Interviewer: A cysteine sits in a helix at this site on a DUF3297 family protein from Burkholderiales, and a nanobody lies against it.

The target sequence: MSDTTRPPLPDHLSVDPRSPHFHREVCEHAIGIRFNGKERQDVEEYCVSEGWIKVPAGRTLDRKGRPLLIKLKGAVEAYYA

The starting nanobody, numbered sequentially like the target: QVQLQESGGGLVQAGGSLRLSCAASGSDIILYKMGWYRQAPGKQRELVAVIGALLTEYADSVKGRFTISRDNAKNTVYLQMDSLRPEDTAVYYCNARPYSDSSYNYWGQGTQVTVSS

Structure prediction before any mutation:
Amino acid sequence: MSDTTRPPLPDHLSVDPRSPHFHREVCEHAIGIRFNGKERQDVEEYCVSEGWIKVPAGRTLDRKGRPLLIKLKGAVEAYYA
Amino acid sequence: QVQLQESGGGLVQAGGSLRLSCAASGSDIILYKMGWYRQAPGKQRELVAVIGALLTEYADSVKGRFTISRDNAKNTVYLQMDSLRPEDTAVYYCNARPYSDSSYNYWGQGTQVTVSS
């Protein structure tokens, strides 16, 4: 019996595999984010309990070639899509 | 280094459907922002769709007709193209951009899609 069970969504998740908040088994699924009641499709990191998301700031890259992320504070809901 | 191989292109009549596949090897697709781009003769390469764990985005010209998806067990990304139009005729390229360093882009060789009227 090979029934795929989705793990509980963590409070804090990053899509960056270098982050301690990266979770491979979670990132294997499609995840929706609502921020202040509106869908977001540009999220790279979230924390529900602290109430923020991190999104790219346009096309700006940091000194290591990563997108420059900005933190937006607000109500966060994460769910499997 | 991820390597990408597209397949599924071909000739189709307007209103028809095609499904493109992008088989990835050398790295897991979950580590990347995966996407499809296209380039018609004499035009710039343009975004068609991108997918990641928290991301699904489409060019306005394909919304409602194209669906990007991925199968992580097969390390493969798909583009389901429905209601095809002659203006969808292009070479379609698979793209991978690592989340760890989004200044890098990895491209497949491309697959031709031709939509006849």

Designer: That is the target's C27, beside a group of strand residues including I31, V43 and E44. All structures and binding effects here are computed, not measured. Each trial changes the parent, the best nanobody so far.

Interviewer: Take I30→V + Y104→L. In CDR1, I30 touches the target's R24 and E28; Y104 in CDR3 has no steady contact. The predicted effect?

Designer: Improvement, so this becomes the parent. V30 adds target C27, framework N72 now packs against target E28, and L104 makes no steady contact either. Valine may fit the helix more closely, but the changes share the credit.

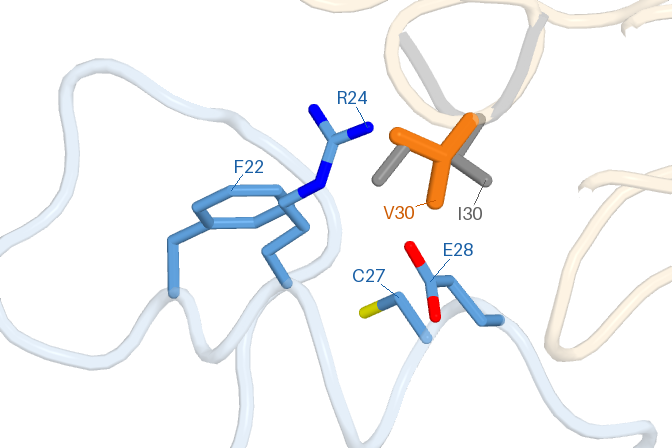
I30→V near target R24, C27 and E28, with the old side chain gray, the new orange and the target blue. In every panel, a dashed line is a polar contact in that particular model; the text counts only contacts that most of the models share.

Interviewer: V30→L + Y99→H, where Y99 in CDR3 rests on target V15 and E44. Tighter or looser?

Designer: Looser, by prediction. L30 keeps valine's partners, but H99 loses E44. The nanobody's L31 also leaves target F22, and N72 stops packing on E28. Either change could be responsible.

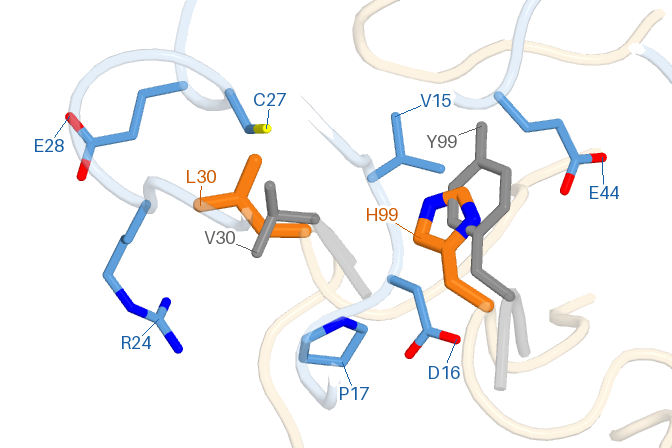
V30→L + Y99→H near target V15, R24, C27, E28 and E44.

Interviewer: Can I order L31→F + L55→R without losing binding? L31 touches target P17 and F22; L55 in CDR2 grazes target Q41.

Designer: No, predicted binding drops sharply. Yet F31 adds target R24, Y99 reaches P17, and R55 meets Q41 and D42 and forms a salt bridge with E44. These gains don't explain the drop.

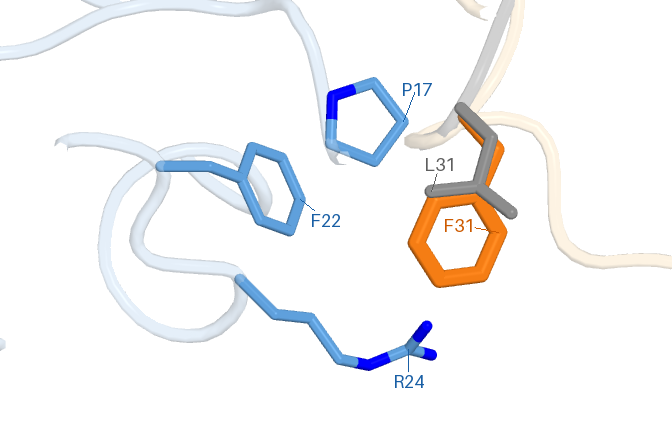
L31→F near target P17, F22 and R24.

Interviewer: S102 in CDR3 leans on target P67. Does S102→G favour binding?

Designer: It seems neutral in the prediction, so the parent stays. G102 trades that contact for a backbone hydrogen bond with target G65, perhaps an even exchange.

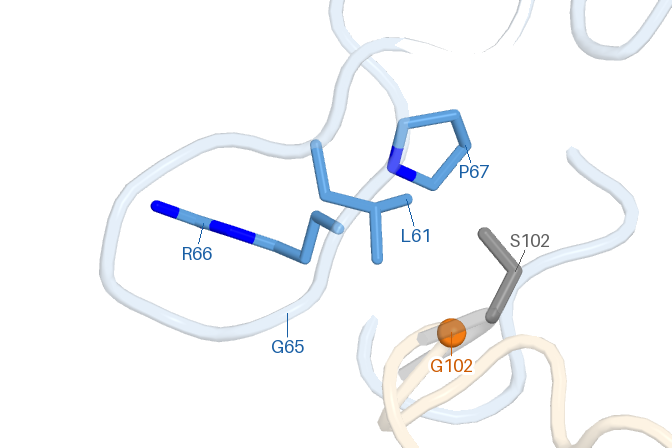
S102→G near target G65, R66 and P67.

Interviewer: And S102→T, at that same P67 contact? One word.

Designer: Unchanged, roughly, as modelled. T102 hydrogen-bonds to target G65's backbone, and the nanobody's T56 gains a backbone bond with target Q41. Small residues appear interchangeable at 102.

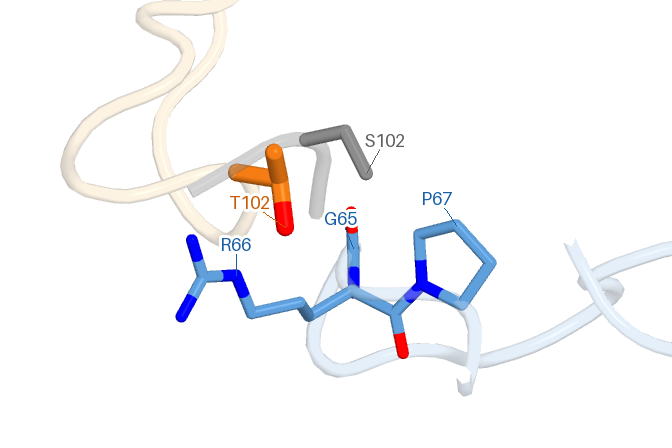
S102→T near target G65, R66 and P67.

Interviewer: L55→T replaces the leucine grazing target Q41. Tighter or looser?

Designer: Predicted tighter, and it becomes the parent. T55 hydrogen-bonds to target V43's backbone, while neighbouring L54 gains target Y46. A short polar side chain probably suits this exposed strand backbone, to which leucine's side chain cannot hydrogen-bond.

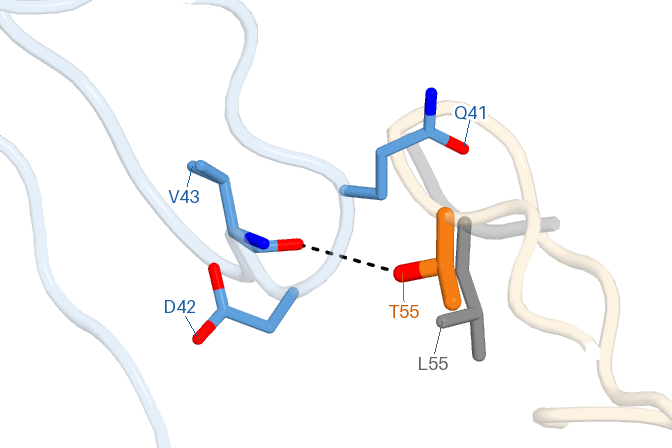
L55→T near target Q41, D42 and V43.

Interviewer: Is T55→R, replacing that V43 partner, safe to order?

Designer: No, binding is expected to fall steeply. R55 forms a salt bridge with target E44, but the nanobody's K33 loses its own. E57 also leaves target Q41, and framework R70 loses its bond to target H29. Arginine may displace an existing partner, and could account for the earlier drop with L31→F too.

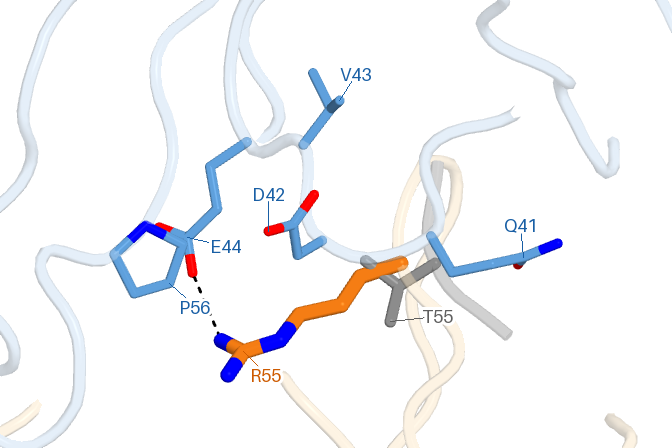
T55→R near target Q41, V43 and E44.

Interviewer: L54 in CDR2 sits among target V15, I31, I33, V43, E44 and Y46. Does L54→H favour binding or disfavour it?

Designer: The prediction strongly disfavours it, and yields no reliable pose. Presumably a polar ring fits this mostly hydrophobic pocket poorly.

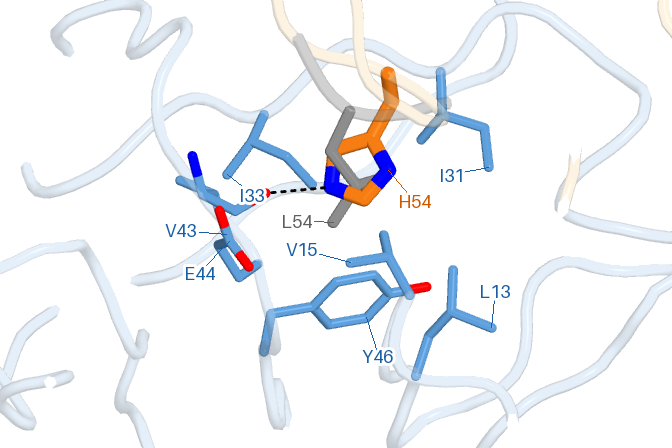
L54→H near target V15, I31, I33, V43 and Y46.

Interviewer: E57 in CDR2 lies against target Q41 and D42. Your short verdict on E57→M?

Designer: Little predicted difference, so we keep the parent. M57 touches the same pair, suggesting the charge matters little.

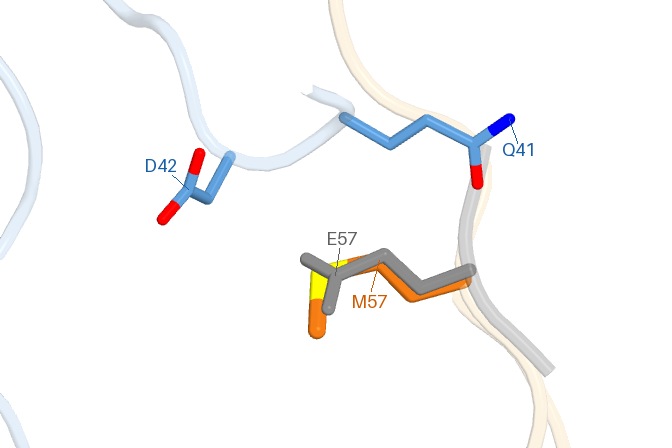
E57→M near target Q41 and D42.

Interviewer: D101 in CDR3 has no steady partner. Is D101→L tighter or looser?

Designer: Looser, as computed, although L101 reaches target G65. The contacts don't say why; aspartate may simply suit a solvent-facing loop better.

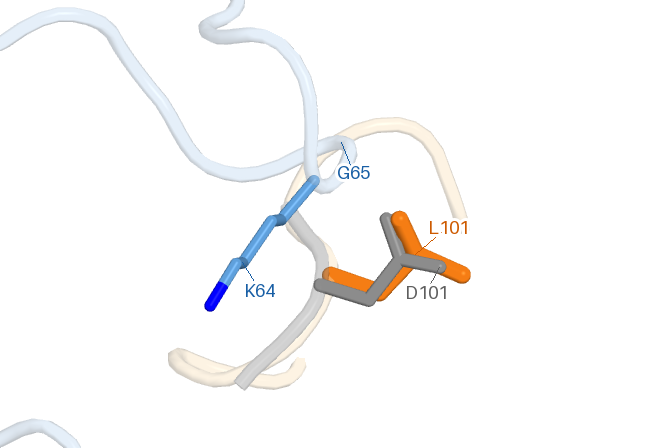
D101→L near target K64 and G65.

Interviewer: Could I safely order L54→G, at the leucine in the pocket around target I31 and V43?

Designer: No, the expected loss is large, and no trustworthy pose emerges. Glycine probably leaves the pocket empty and loosens CDR2.

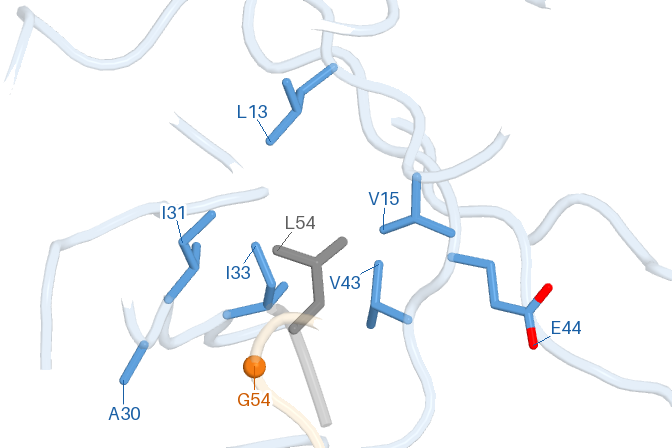
L54→G near target V15, I31, I33 and V43.

Interviewer: T55 bonds to target V43, and S102 touches target P67. Does T55→I + S102→L favour binding?

Designer: It disfavours predicted binding. L102 keeps P67, but I55 swaps the hydrogen bond for contact with Q41. L54 loses target Y46, and Y99 loses E44. The missing hydroxyl at 55 is a plausible cause, though neither change is isolated.

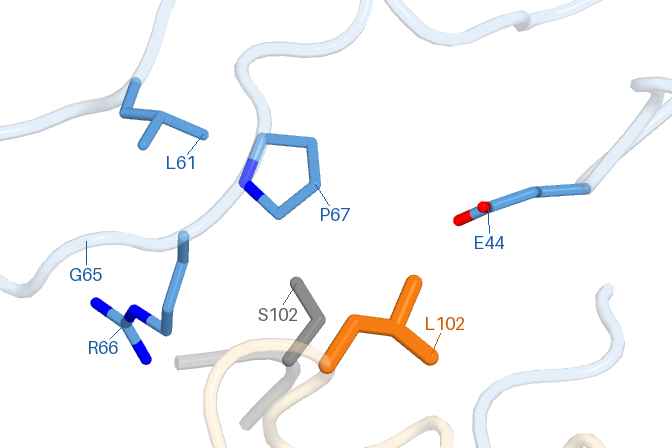
S102→L near target G65, R66 and P67.

Interviewer: Y99 rests on target V15 and E44. Sum up Y99→F.

Designer: About level in the prediction, so the parent stands. F99 keeps both contacts, suggesting that the hydroxyl is dispensable.

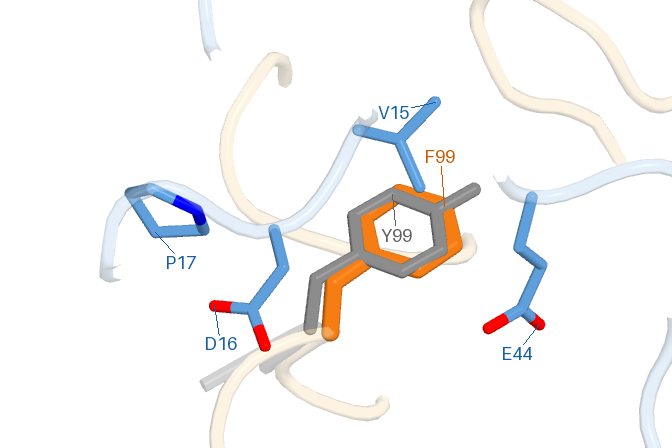
Y99→F near target V15 and E44.

Interviewer: L54→G + D101→E changes the pocket leucine and the aspartate with no steady partner. Tighter or looser?

Designer: Far looser by prediction, with no dependable pose. L54→G does that alone, so we learn little about glutamate.

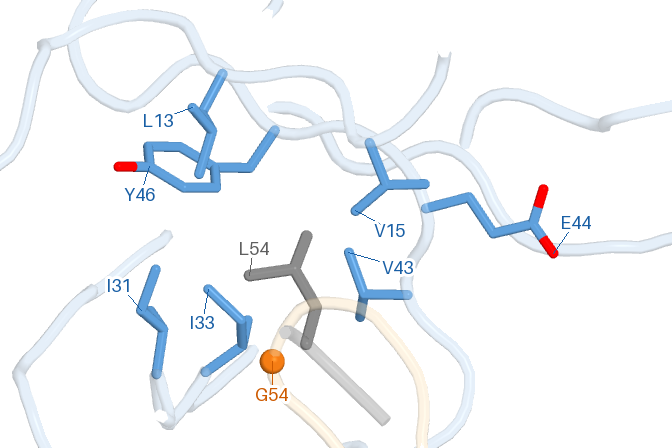
L54→G, laid onto the parent's pose, near target V15, I31, V43 and Y46.

Interviewer: V30 touches target R24, C27 and E28, while S103 in CDR3 brushes target G65. Can I order V30→I + S103→D without worry?

Designer: No, modelled binding drops. D103 packs against G65, but I30 loses C27, N72 no longer packs on E28, and L54 loses Y46. That fits a preference for valine at 30, though aspartate may contribute.

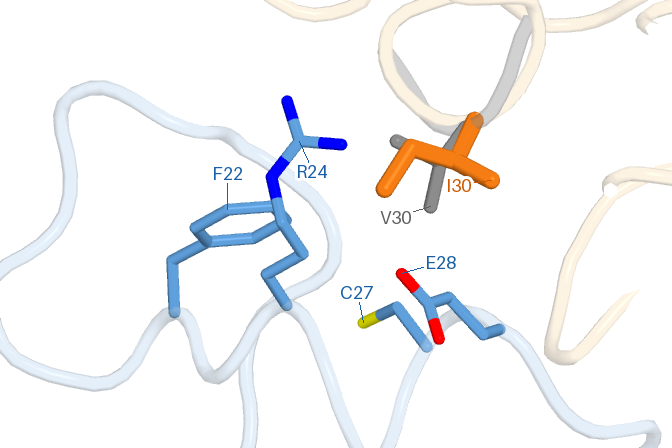
V30→I near target R24, C27 and E28.

Interviewer: Does L54→S, again in the pocket around target I31 and V43, favour binding?

Designer: It is predicted to disfavour it, though less than glycine or histidine. S54 gives up the packing and hydrogen-bonds to V43's backbone. S102 gains target R66, and E57 loses Q41. The new bond may partly offset the emptied pocket.

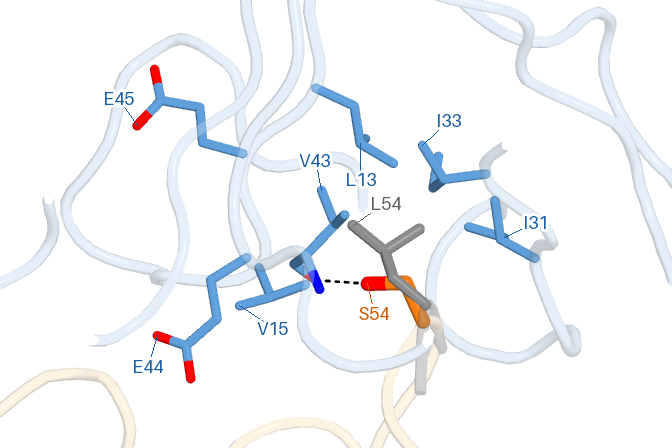
L54→S near target V15, I31, V43 and E44.

Interviewer: Which design comes out best overall?

Designer: The one carrying I30→V + L55→T + Y104→L. Its predicted binding is far better than the start's, and its interface is modelled with confidence.

Its sequence: QVQLQESGGGLVQAGGSLRLSCAASGSDIVLYKMGWYRQAPGKQRELVAVIGALTTEYADSVKGRFTISRDNAKNTVYLQMDSLRPEDTAVYYCNARPYSDSSLNYWGQGTQVTVSS

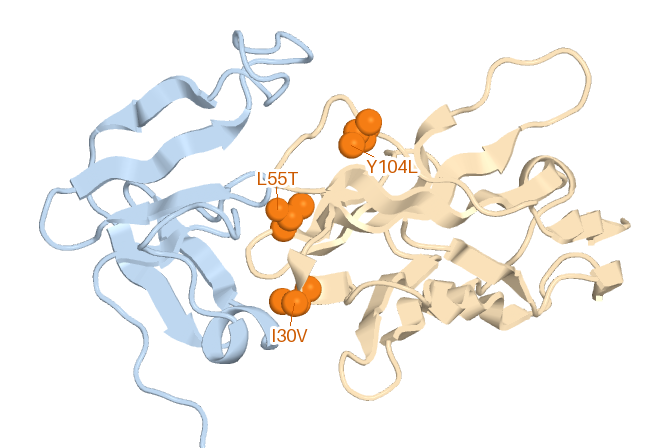
The whole final complex, target pale blue and nanobody pale orange, with side chains that differ from the start as orange spheres.

Interviewer: What does this target want from a binder?

Designer: The predictions favour leucine at 54, filling the target's hydrophobic pocket, and threonine at 55, bonding to the target's V43 backbone. They lean towards valine at 30 against the C27 helix, though it never changes alone. Tyrosine or phenylalanine serves at 99, small residues at 102, and glutamate or methionine at 57.

The model also retains contacts that no trial changes directly: salt bridges from the nanobody's D28 and K33 to target R24 and E44, and hydrogen bonds from its A53, R70 and N72 to the target backbone.

The predictions argue against glycine, serine or histidine at 54, arginine at 55 and leucine at 101. An added contact is no sure gain, especially when it costs an existing one.